Side-chain substitutions in a minibinder against a nucleotidase

The target was a nucleotidase from the Terrabacteria group, possibly one domain of a larger protein. Its binding site combined a helical face, bearing both hydrophobic and charged side chains, with several largely polar loops.

The target sequence: MKGKKRFGIDIDGTVTSPESLVPFINEAFHIHLKYEDLTKYEITDVVDIPPETFNRWFIQSEPAIYEKSPIAEGAKEVLTKWADRFELYFISARASHLLKVTKNWFSRQQLKYHHIELIGTHHKVETAKKYDIDVFLEDKHDNAAAIAEELGIPVLLFDTPYNRDPVPKNVYRVKNWKEADEWIRRWAGTTG

The starting minibinder, 63 residues long: MQTGADWLTKLRELVKRPDIDTATLKEYQSMKLAVEILEEWGYLELAREVQDVADKVKERHFN

Backbone model:
């Protein structure tokens, strides 16, 4: 097979900082949430905010939040380097109407991409298969596990307080973008 | 990280809930708001499904 390796890359909590929601939640609900308190994926499991109230605010606020999301430390440098060697498919659960906000954010960050797909669901296995993804980068435990188990490809899981459950075969926990880059260098070097 | 897709997933599960006929008036009002948001964002098929459930709940409480 000829061609560059294809990377499936989650956006929220992977390319954007996993702390991105904290200041917005604190401002909106007048609380003092810390990133370290996010020990569960579902935010309403760790804050005393009624789920209906939180979800209504979140849905209405998503465009503004994503417009202002900080990039994860190290992500710009690594992704800029990878764009020259690999095909970068950003595959995100974000709803499809957020595509313009998302593309504008990538432009402002000066991030290159080969493809951005907003699928409106956390079921990324079908999309990863559709694009023949060779390696996936994720921050959500269940997404990482499902992709690794169903497709048999490596998945790099960015360590966060909300994804500390044990991982299955082919899921490799990394602390940050530096470790992700080091893993990819070894993996790509052994194949080429 | 949590996104709006989690809320969409919850709505998809809501329309399949076997005990939906016991939904409260508050849940009914939440469904009406959800329909407006879903239509605005182009999720027209899901919006119709939620609307159909909301209509059934309304009939039970107001008929």
């Amino acid at each position: 097979m000829k061609g560059k390796k294809r990377f499936g890359i989650d956006i929220d909590g992977t390319v954007t900082s996993p702390e991105s929601l904290v200041p917005f939640i604190n401002e909106a609900f007048h609380i003092h949430l810390k990133y370290e308190d996010l020990t569960k994926y579902e935010i309403t499991d760790v804050v005393d905010i009624p789920p209906e109230t939180f979800n209504r605010w979140f849905i209405q606020s998503e465009p503004a939040i994503y417009e202002k999301s900080p990039i994860a430390e190290g992500a710009k440098e690594v992704l800029t380097k990878w764009a020259d060697r690999f095909e970068l498919y950003f595959i995100s659960a974000r709803a499809s109407h957020l595509l313009k906000v998302t593309k504008n954010w990538f432009s402002r960050q000066q991030l290159k991409y080969h493809h951005i797909e907003l699928i409106g669901t956390h079921h990324k296995v079908e999309t990863a298969k559709k694009y023949d993804i060779d390696v996936f980068l994720e921050d959500k435990h269940d997404n990482a596990a499902a992709i690794a188990e169903e497709l048999g490809i490596p998945v790099l899981l960015f360590d966060t307080p909300y994804n500390r459950d044990p991982v299955p075969k082919n899921v490799y926990r990394v602390k940050n973008w530096k470790e992700a880059d080091e893993w990819i260098r070894r993996w790509a070097g052994t194949t080429g | 990280m949590q996104t709006g897709a989690d809320w969409l997933t919850k709505l998809r599960e809501l329309v399949k809930r076997p005990d939906i006929d016991t939904a409260t008036l508050k849940e009914y009002q939440s469904m009406k708001l959800a329909v407006e948001i879903l239509e605005e964002w182009g999720y027209l098929e899901l919006a119709r499904e939620v609307q159909d459930v909301a209509d059934k709940v309304k009939e039970r409480h107001f008929n």

All structures and binding outcomes here were computed rather than measured.

In the starting model, the binder's Met1 lay against target Asp12, Gly13, Pro18, Ser20 and Leu21, while its backbone hydrogen-bonded to Tyr41, Asp139 and Tyr162. The binder's first helix met both the loops and the helical face, and its second lay against target Arg56, Ile59 and His97. Each variant carried one binder substitution and was compared with its parent, the best design up to that point.

Trp41Asn was predicted to make the binder bind better. Trp41, in the second helix, had rested against target Ile59 and His97. The asparagine stayed against Ile59 and also met Gln60, while binder Tyr43 took up the contact with His97. A large ring was apparently unnecessary here, although the contacts did not clearly explain why a small amide did better. Asn41 was carried forward.

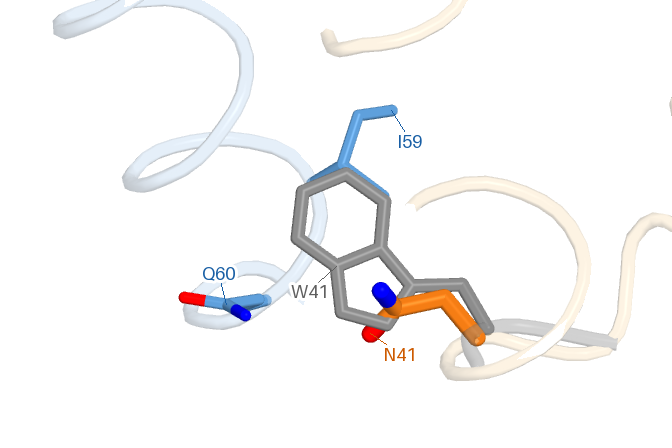
Trp41Asn near target Ile59 and Gln60, with the old binder overlaid on the new pose, the old side chain gray, the new one orange and target residues blue. These views use one predicted model apiece and draw its polar contacts as dashes; the text goes by what most predictions agree on, which may be fewer bonds.

With Ile37Trp introduced, modelled binding weakened sharply. In the parent, this second-helix isoleucine sat against target Arg56 and Ile59. Tryptophan kept only Ile59, binder Asn41 came away from Ile59 and Gln60, and binder Ser30 lost a hydrogen bond to target Glu52. The indole was probably too bulky to let the helix settle, and Ile37 stayed.

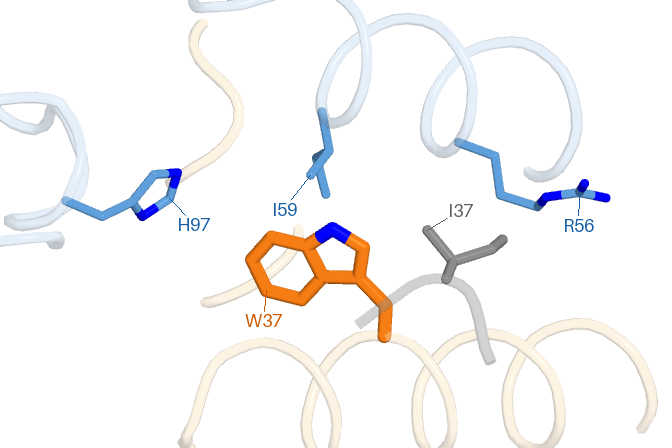
Ile37Trp with target Arg56, Ile59 and His97.

Edited by Gln2Phe, the binder was expected to bind less strongly. Gln2, in the N-terminal loop, had hydrogen-bonded to target Glu42 and the backbone of Ile43. Phenylalanine reached a hydrophobic patch of Leu21, Ile43, Phe54 and Phe58 but gave up those bonds, and the bonds from binder Gly4 to target Glu62 and binder Asp6 to target Tyr41 also went. The added packing seemingly did not repay the polar losses, so Gln2 was kept.

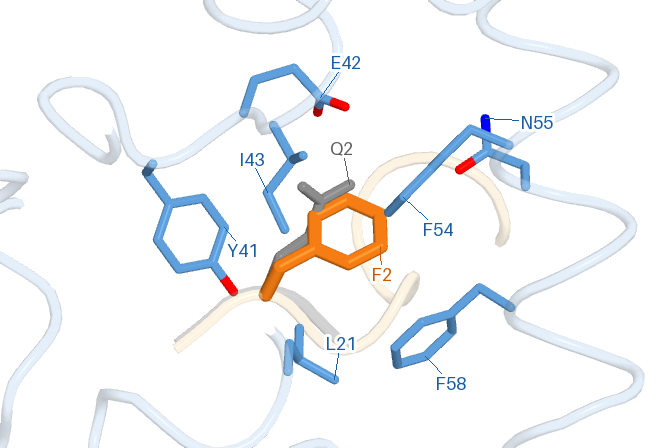
Gln2Phe among target Leu21, Glu42, Ile43, Phe54 and Phe58.

As I read the prediction, Trp7Leu was a loss for binding. From the first helix, the tryptophan had spanned target Asn55 and Ile59, whereas leucine reached only Asn55. Binder Gln2 also lost touch with target Phe58, though the backbone of binder Gly42 gained a hydrogen bond to target His97. Leucine may have covered too little of the helical face, and Trp7 remained.

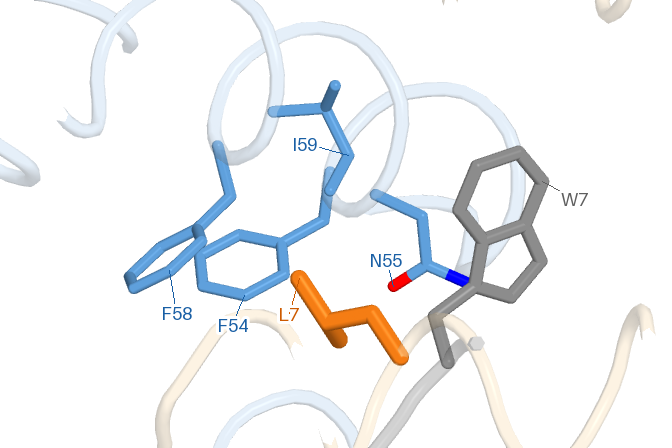
Trp7Leu beside target Phe54, Asn55, Phe58 and Ile59.

The modelled complex suggested that Gly4Phe tightened binding relative to the parent. At the start of the first helix, glycine had offered only a backbone hydrogen bond to target Glu62. Phenylalanine preserved it and laid a ring against Asn55 and Ile59, while binder Trp7 exchanged its contact with Ile59 for one with Glu52. The ring most likely covered surface that glycine had left open. Phe4 joined Asn41 in the parent.

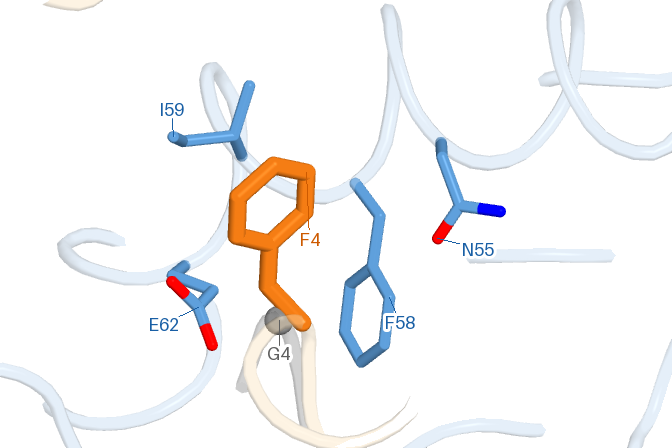
Gly4Phe with target Asn55, Phe58, Ile59 and Glu62.

In the Leu33Glu variant, the binder's predicted hold on the target was essentially unchanged. Both side chains at this second-helix position leaned on target Glu52. Glutamate brought two negative charges close together without an evident cost, perhaps because solvent screened them. The parent kept Leu33.

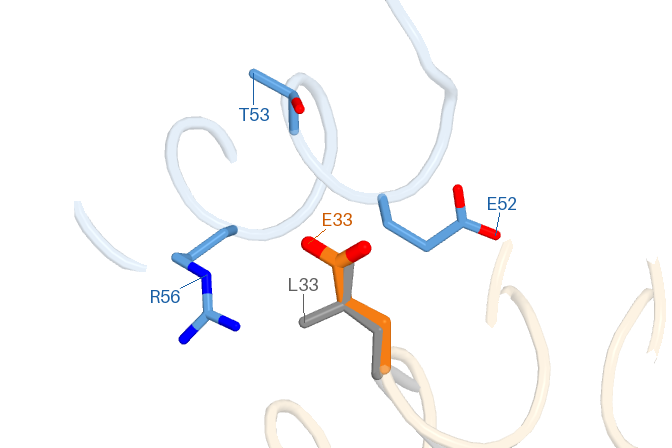
Leu33Glu near target Glu52, Thr53 and Arg56.

Ala34Tyr made the binder bind far worse in the calculation. Like alanine, tyrosine at this second-helix position only grazed target Glu52. The losses appeared in the first helix, where Phe4 gave up its backbone bond to target Glu62, and Asp6 left target Tyr41 and sat near the like charge of Glu42. I suspect the large ring disturbed how the binder's helices sat together. Ala34 was retained.

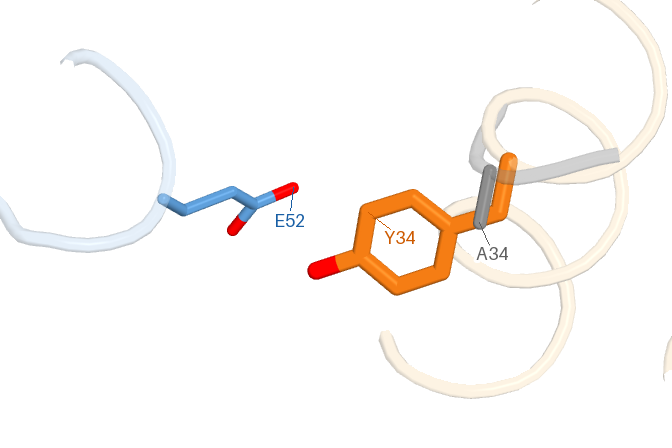
Ala34Tyr near target Glu52, with the old binder overlaid on the new pose.

When Ala5Leu was introduced, predicted binding fell steeply. This first-helix alanine had rested on target Ala93. Leucine reached His122 as well, but the binder shifted: its Met1 left target Pro18 and Ser20 and lost a backbone bond to Asp12, while its Thr3 met target Thr44 and Pro51. There seemed to be room for little more than a methyl group in the parent's pose, and Ala5 stayed.

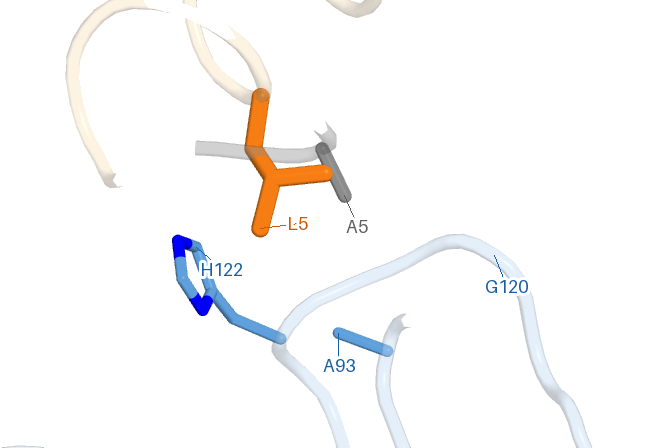
Ala5Leu with target Ala93, Gly120 and His122.

With Thr9Asp, the binder was computed to bind more strongly. Threonine, in the first helix, had only brushed target His122. Aspartate nestled against Thr121 and His122 and hydrogen-bonded to both, including the His122 backbone. Binder Arg12 also gained a bond to the backbone of target Gly120, and binder Ser30 one to target Glu52. A short carboxylate appeared well matched to the hydrogen-bond donors of this loop, and Asp9 was carried forward with Phe4 and Asn41.

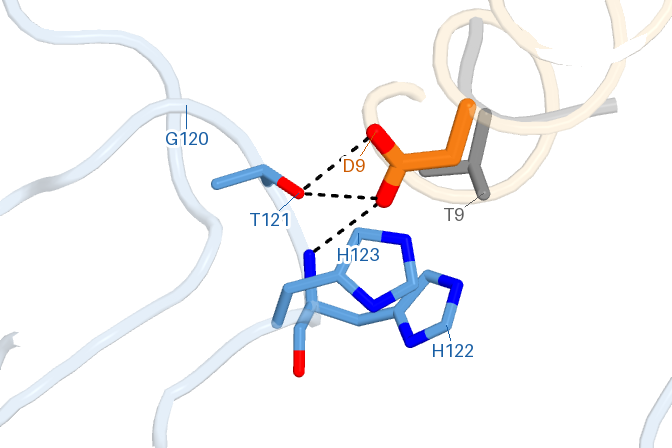
Thr9Asp beside target Gly120, Thr121, His122 and His123.

To my eye, the prediction made Asp9Tyr a heavy loss for binding. Tyrosine lay against target His122 and His123 but made none of the aspartate's hydrogen bonds, and the bonds from binder Arg12 to target Gly120 and binder Phe4 to target Glu62 disappeared. This suggested that the loop rewarded polar pairing more than simple coverage. Asp9 remained.

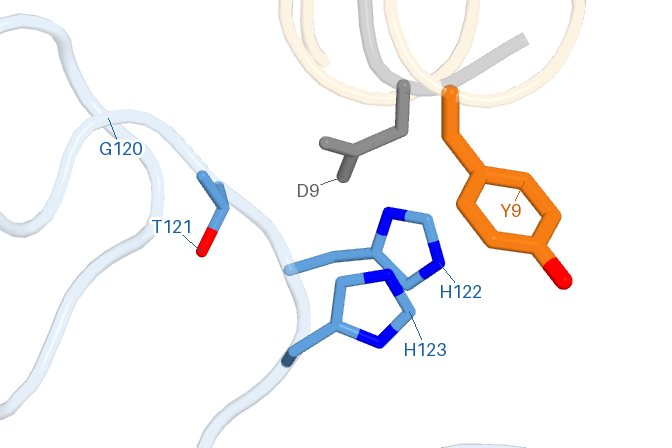
Asp9Tyr beside target Gly120, Thr121, His122 and His123.

The model indicated that Glu40Gln greatly loosened binding compared with the parent. Glu40, in the second helix, had formed a salt bridge with target Arg56, whereas glutamine merely skimmed Gln60. Binder Phe4 and Asp6 also lost their bonds to target Glu62 and Tyr41. Since glutamine is nearly the same size as glutamate, the missing charge was the likeliest cause. Glu40 was kept.

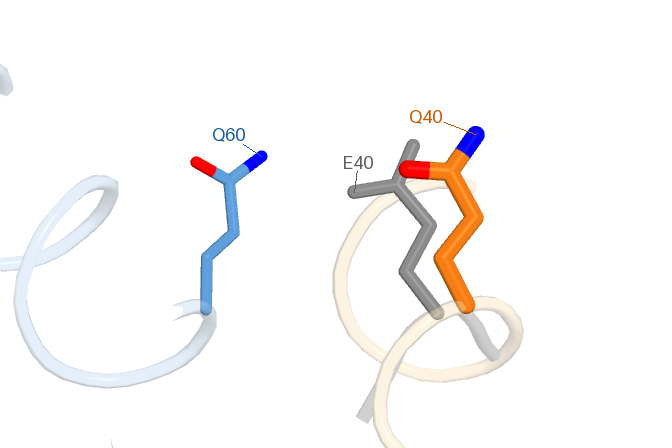
Glu40Gln near target Gln60, with the old binder overlaid on the new pose.

In the Phe4Trp variant, the predicted hold was much weaker. Phenylalanine had fitted against target Asn55 and Ile59, but with tryptophan the binder could not be placed reliably, so there were no new contacts to interpret. The larger ring may have exceeded the available space. Phe4 stayed.

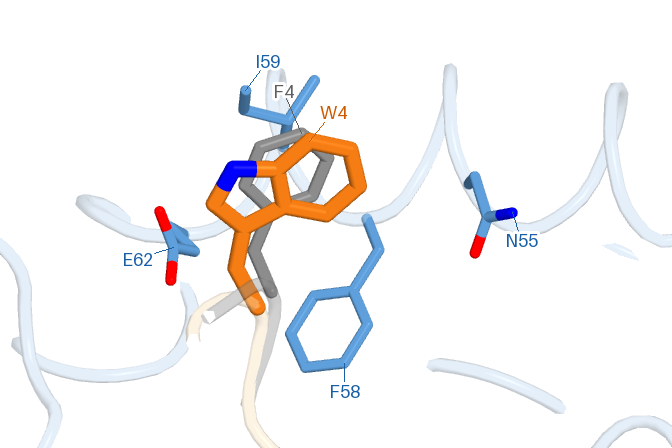
Phe4Trp with target Asn55, Phe58, Ile59 and Glu62.

Glu40Ser was predicted to make the binder bind far worse. Serine lost the salt bridge to target Arg56 and found no lasting contact in its place, while binder Ile37 left target Glu52 and binder Met1 lost its backbone bond to target Asp12. Serine presumably lacked both the reach and the charge to engage the arginine, and the parent was unchanged.

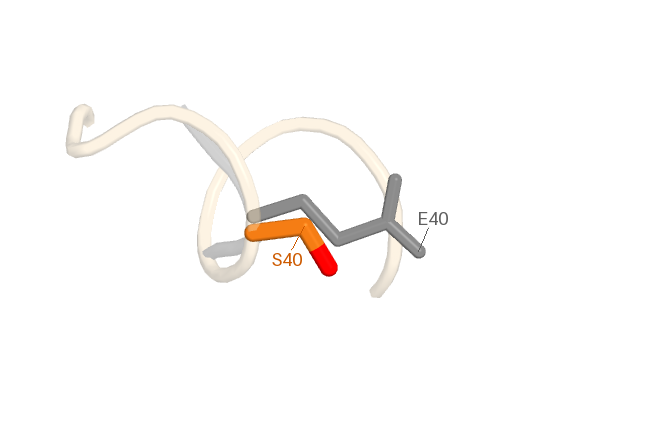
Glu40Ser with the old binder overlaid on the new pose and no target residue near enough to draw.

Once Ile37Gln was introduced, computed binding dropped markedly. In this parent, isoleucine lay against target Glu52 and Arg56, while glutamine made only glancing contact with Arg56 and Ile59. The backbone bonds from binder Gln2 and Phe4 to target Tyr41 and Glu62 were lost too. A compact hydrophobic group probably suited the aliphatic stems of those charged target residues better than a flexible amide did. Ile37 was retained.

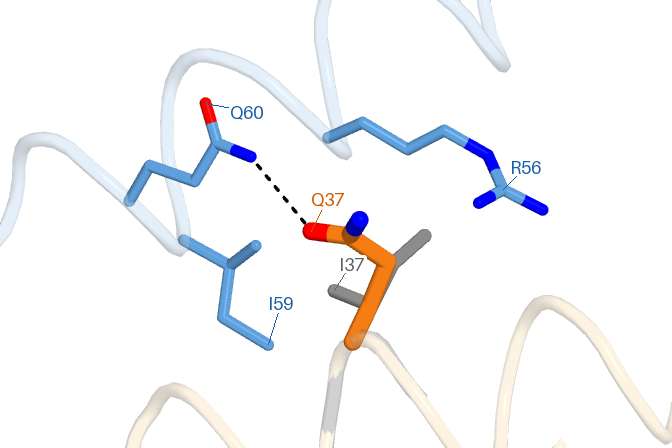
Ile37Gln near target Arg56, Ile59 and Gln60, with the old binder overlaid on the new pose.

Carrying Arg12Val, the binder was expected to bind much less strongly. Arginine had reached from the first helix to hydrogen-bond with the backbone of target Gly120. Valine made no persistent contact, and binder Met1, Gln2 and Ser30 each lost a hydrogen bond to the target. A long hydrogen-bond donor seemed necessary to span this gap, so Arg12 stayed.

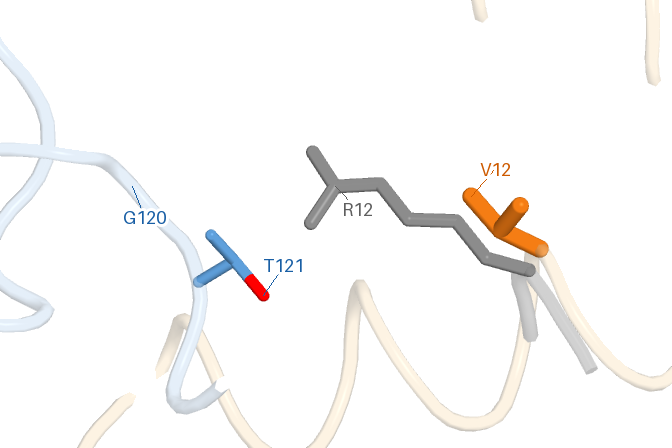
Arg12Val near target Gly120 and Thr121.

I read Glu40Tyr as a large loss for predicted binding. Tyrosine scarcely reached target Gln60 and did not replace the salt bridge to Arg56, and binder Ser30 and Ile37 both parted from target Glu52. An amide, a small hydroxyl and an aromatic ring had now all fared badly here, which pointed to charge as the common requirement. Glu40 remained.

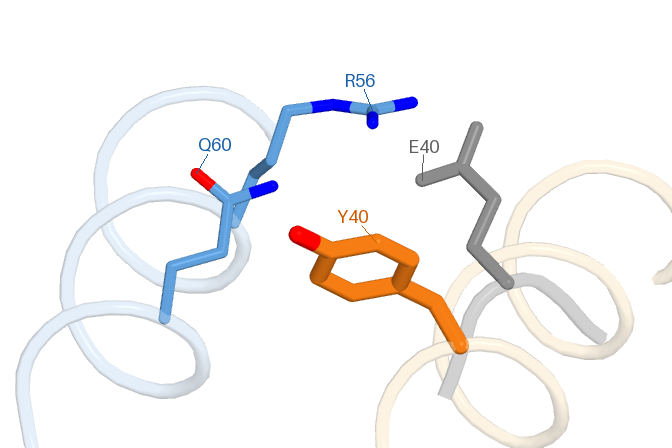
Glu40Tyr with target Arg56 and Gln60.

The modelled complex suggested that Gln2Met left binding about where the parent had it. Methionine kept the backbone bond to target Tyr41 and the contacts with Tyr41 and Glu42. It gave up glutamine's bond to the Ile43 backbone but added packing against Ile43, Phe54 and Phe58. The trade appeared even, perhaps because a flexible chain fitted more easily than the phenylalanine ring had in an earlier parent. Gln2 was kept.

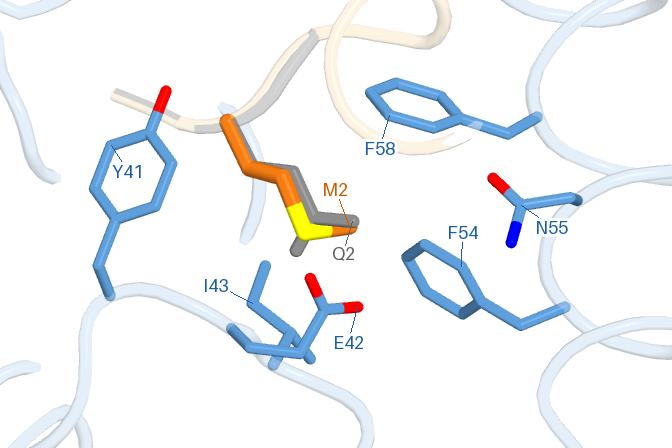
Gln2Met among target Tyr41, Glu42, Ile43, Phe54 and Phe58.

In the Glu36Asp variant, the computed hold on the target was much the same. Glu36, a helical turn from Glu40, had also formed a salt bridge with target Arg56, which the shorter aspartate hardly reached. This bridge seemed dispensable, at least with a negative charge still at position 36 and Glu40 in place. The substitution was not carried forward.

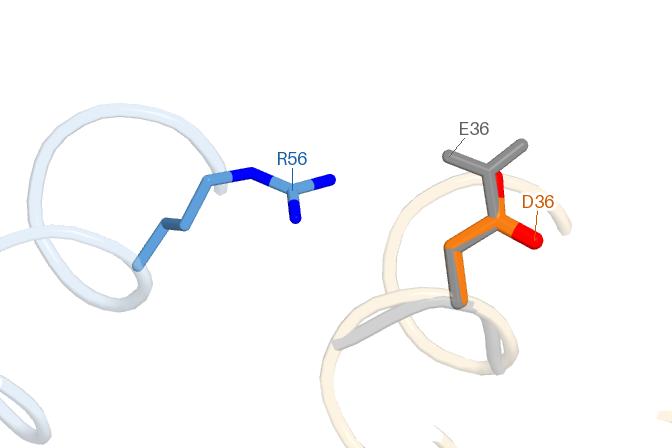
Glu36Asp near target Arg56.

The best design overall was Gly4Phe/Thr9Asp/Trp41Asn, which had a confidently modelled interface and was predicted to bind far better than the start.

Its sequence: MQTFADWLDKLRELVKRPDIDTATLKEYQSMKLAVEILEENGYLELAREVQDVADKVKERHFN

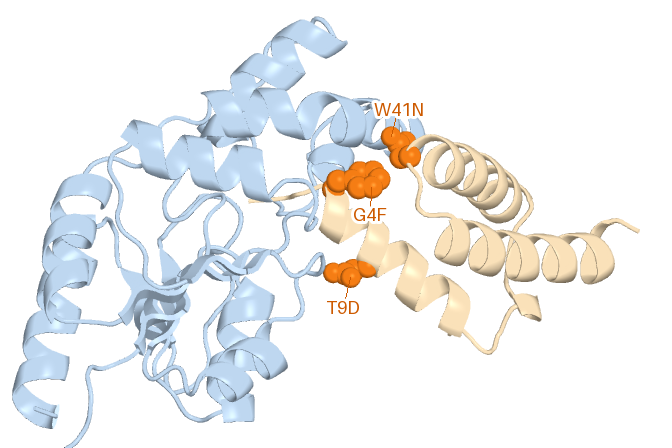
The whole final complex, with the target pale blue, the binder pale orange and the side chains of Gly4Phe/Thr9Asp/Trp41Asn as orange spheres.

Taken together, the predictions favored a binder that engaged both the target's loops and its helical face. On the loop side, binder Met1 sat against target Asp12, Pro18, Ser20 and Leu21, though it was never varied, and position 2 accepted glutamine or methionine. The first helix did best with a small residue at 5, an aspartate at 9 to bond with target Thr121 and His122, and an arginine at 12 to reach the Gly120 backbone. Against the helical face, the models favored binder Phe4 over target Asn55 and Ile59, tryptophan at 7, a compact hydrophobic side chain at 37, glutamate at 40 to pair with target Arg56, and asparagine over tryptophan at 41. Binder positions 33 and 36 tolerated the acidic replacements tried.

The predictions argued against extra bulk at binder positions 5, 34 and 37, tryptophan at 4, phenylalanine at 2 and shrinking Trp7 to leucine. They also strongly disfavored giving up the hydrogen bonds of Asp9 and Arg12 or the negative charge of Glu40.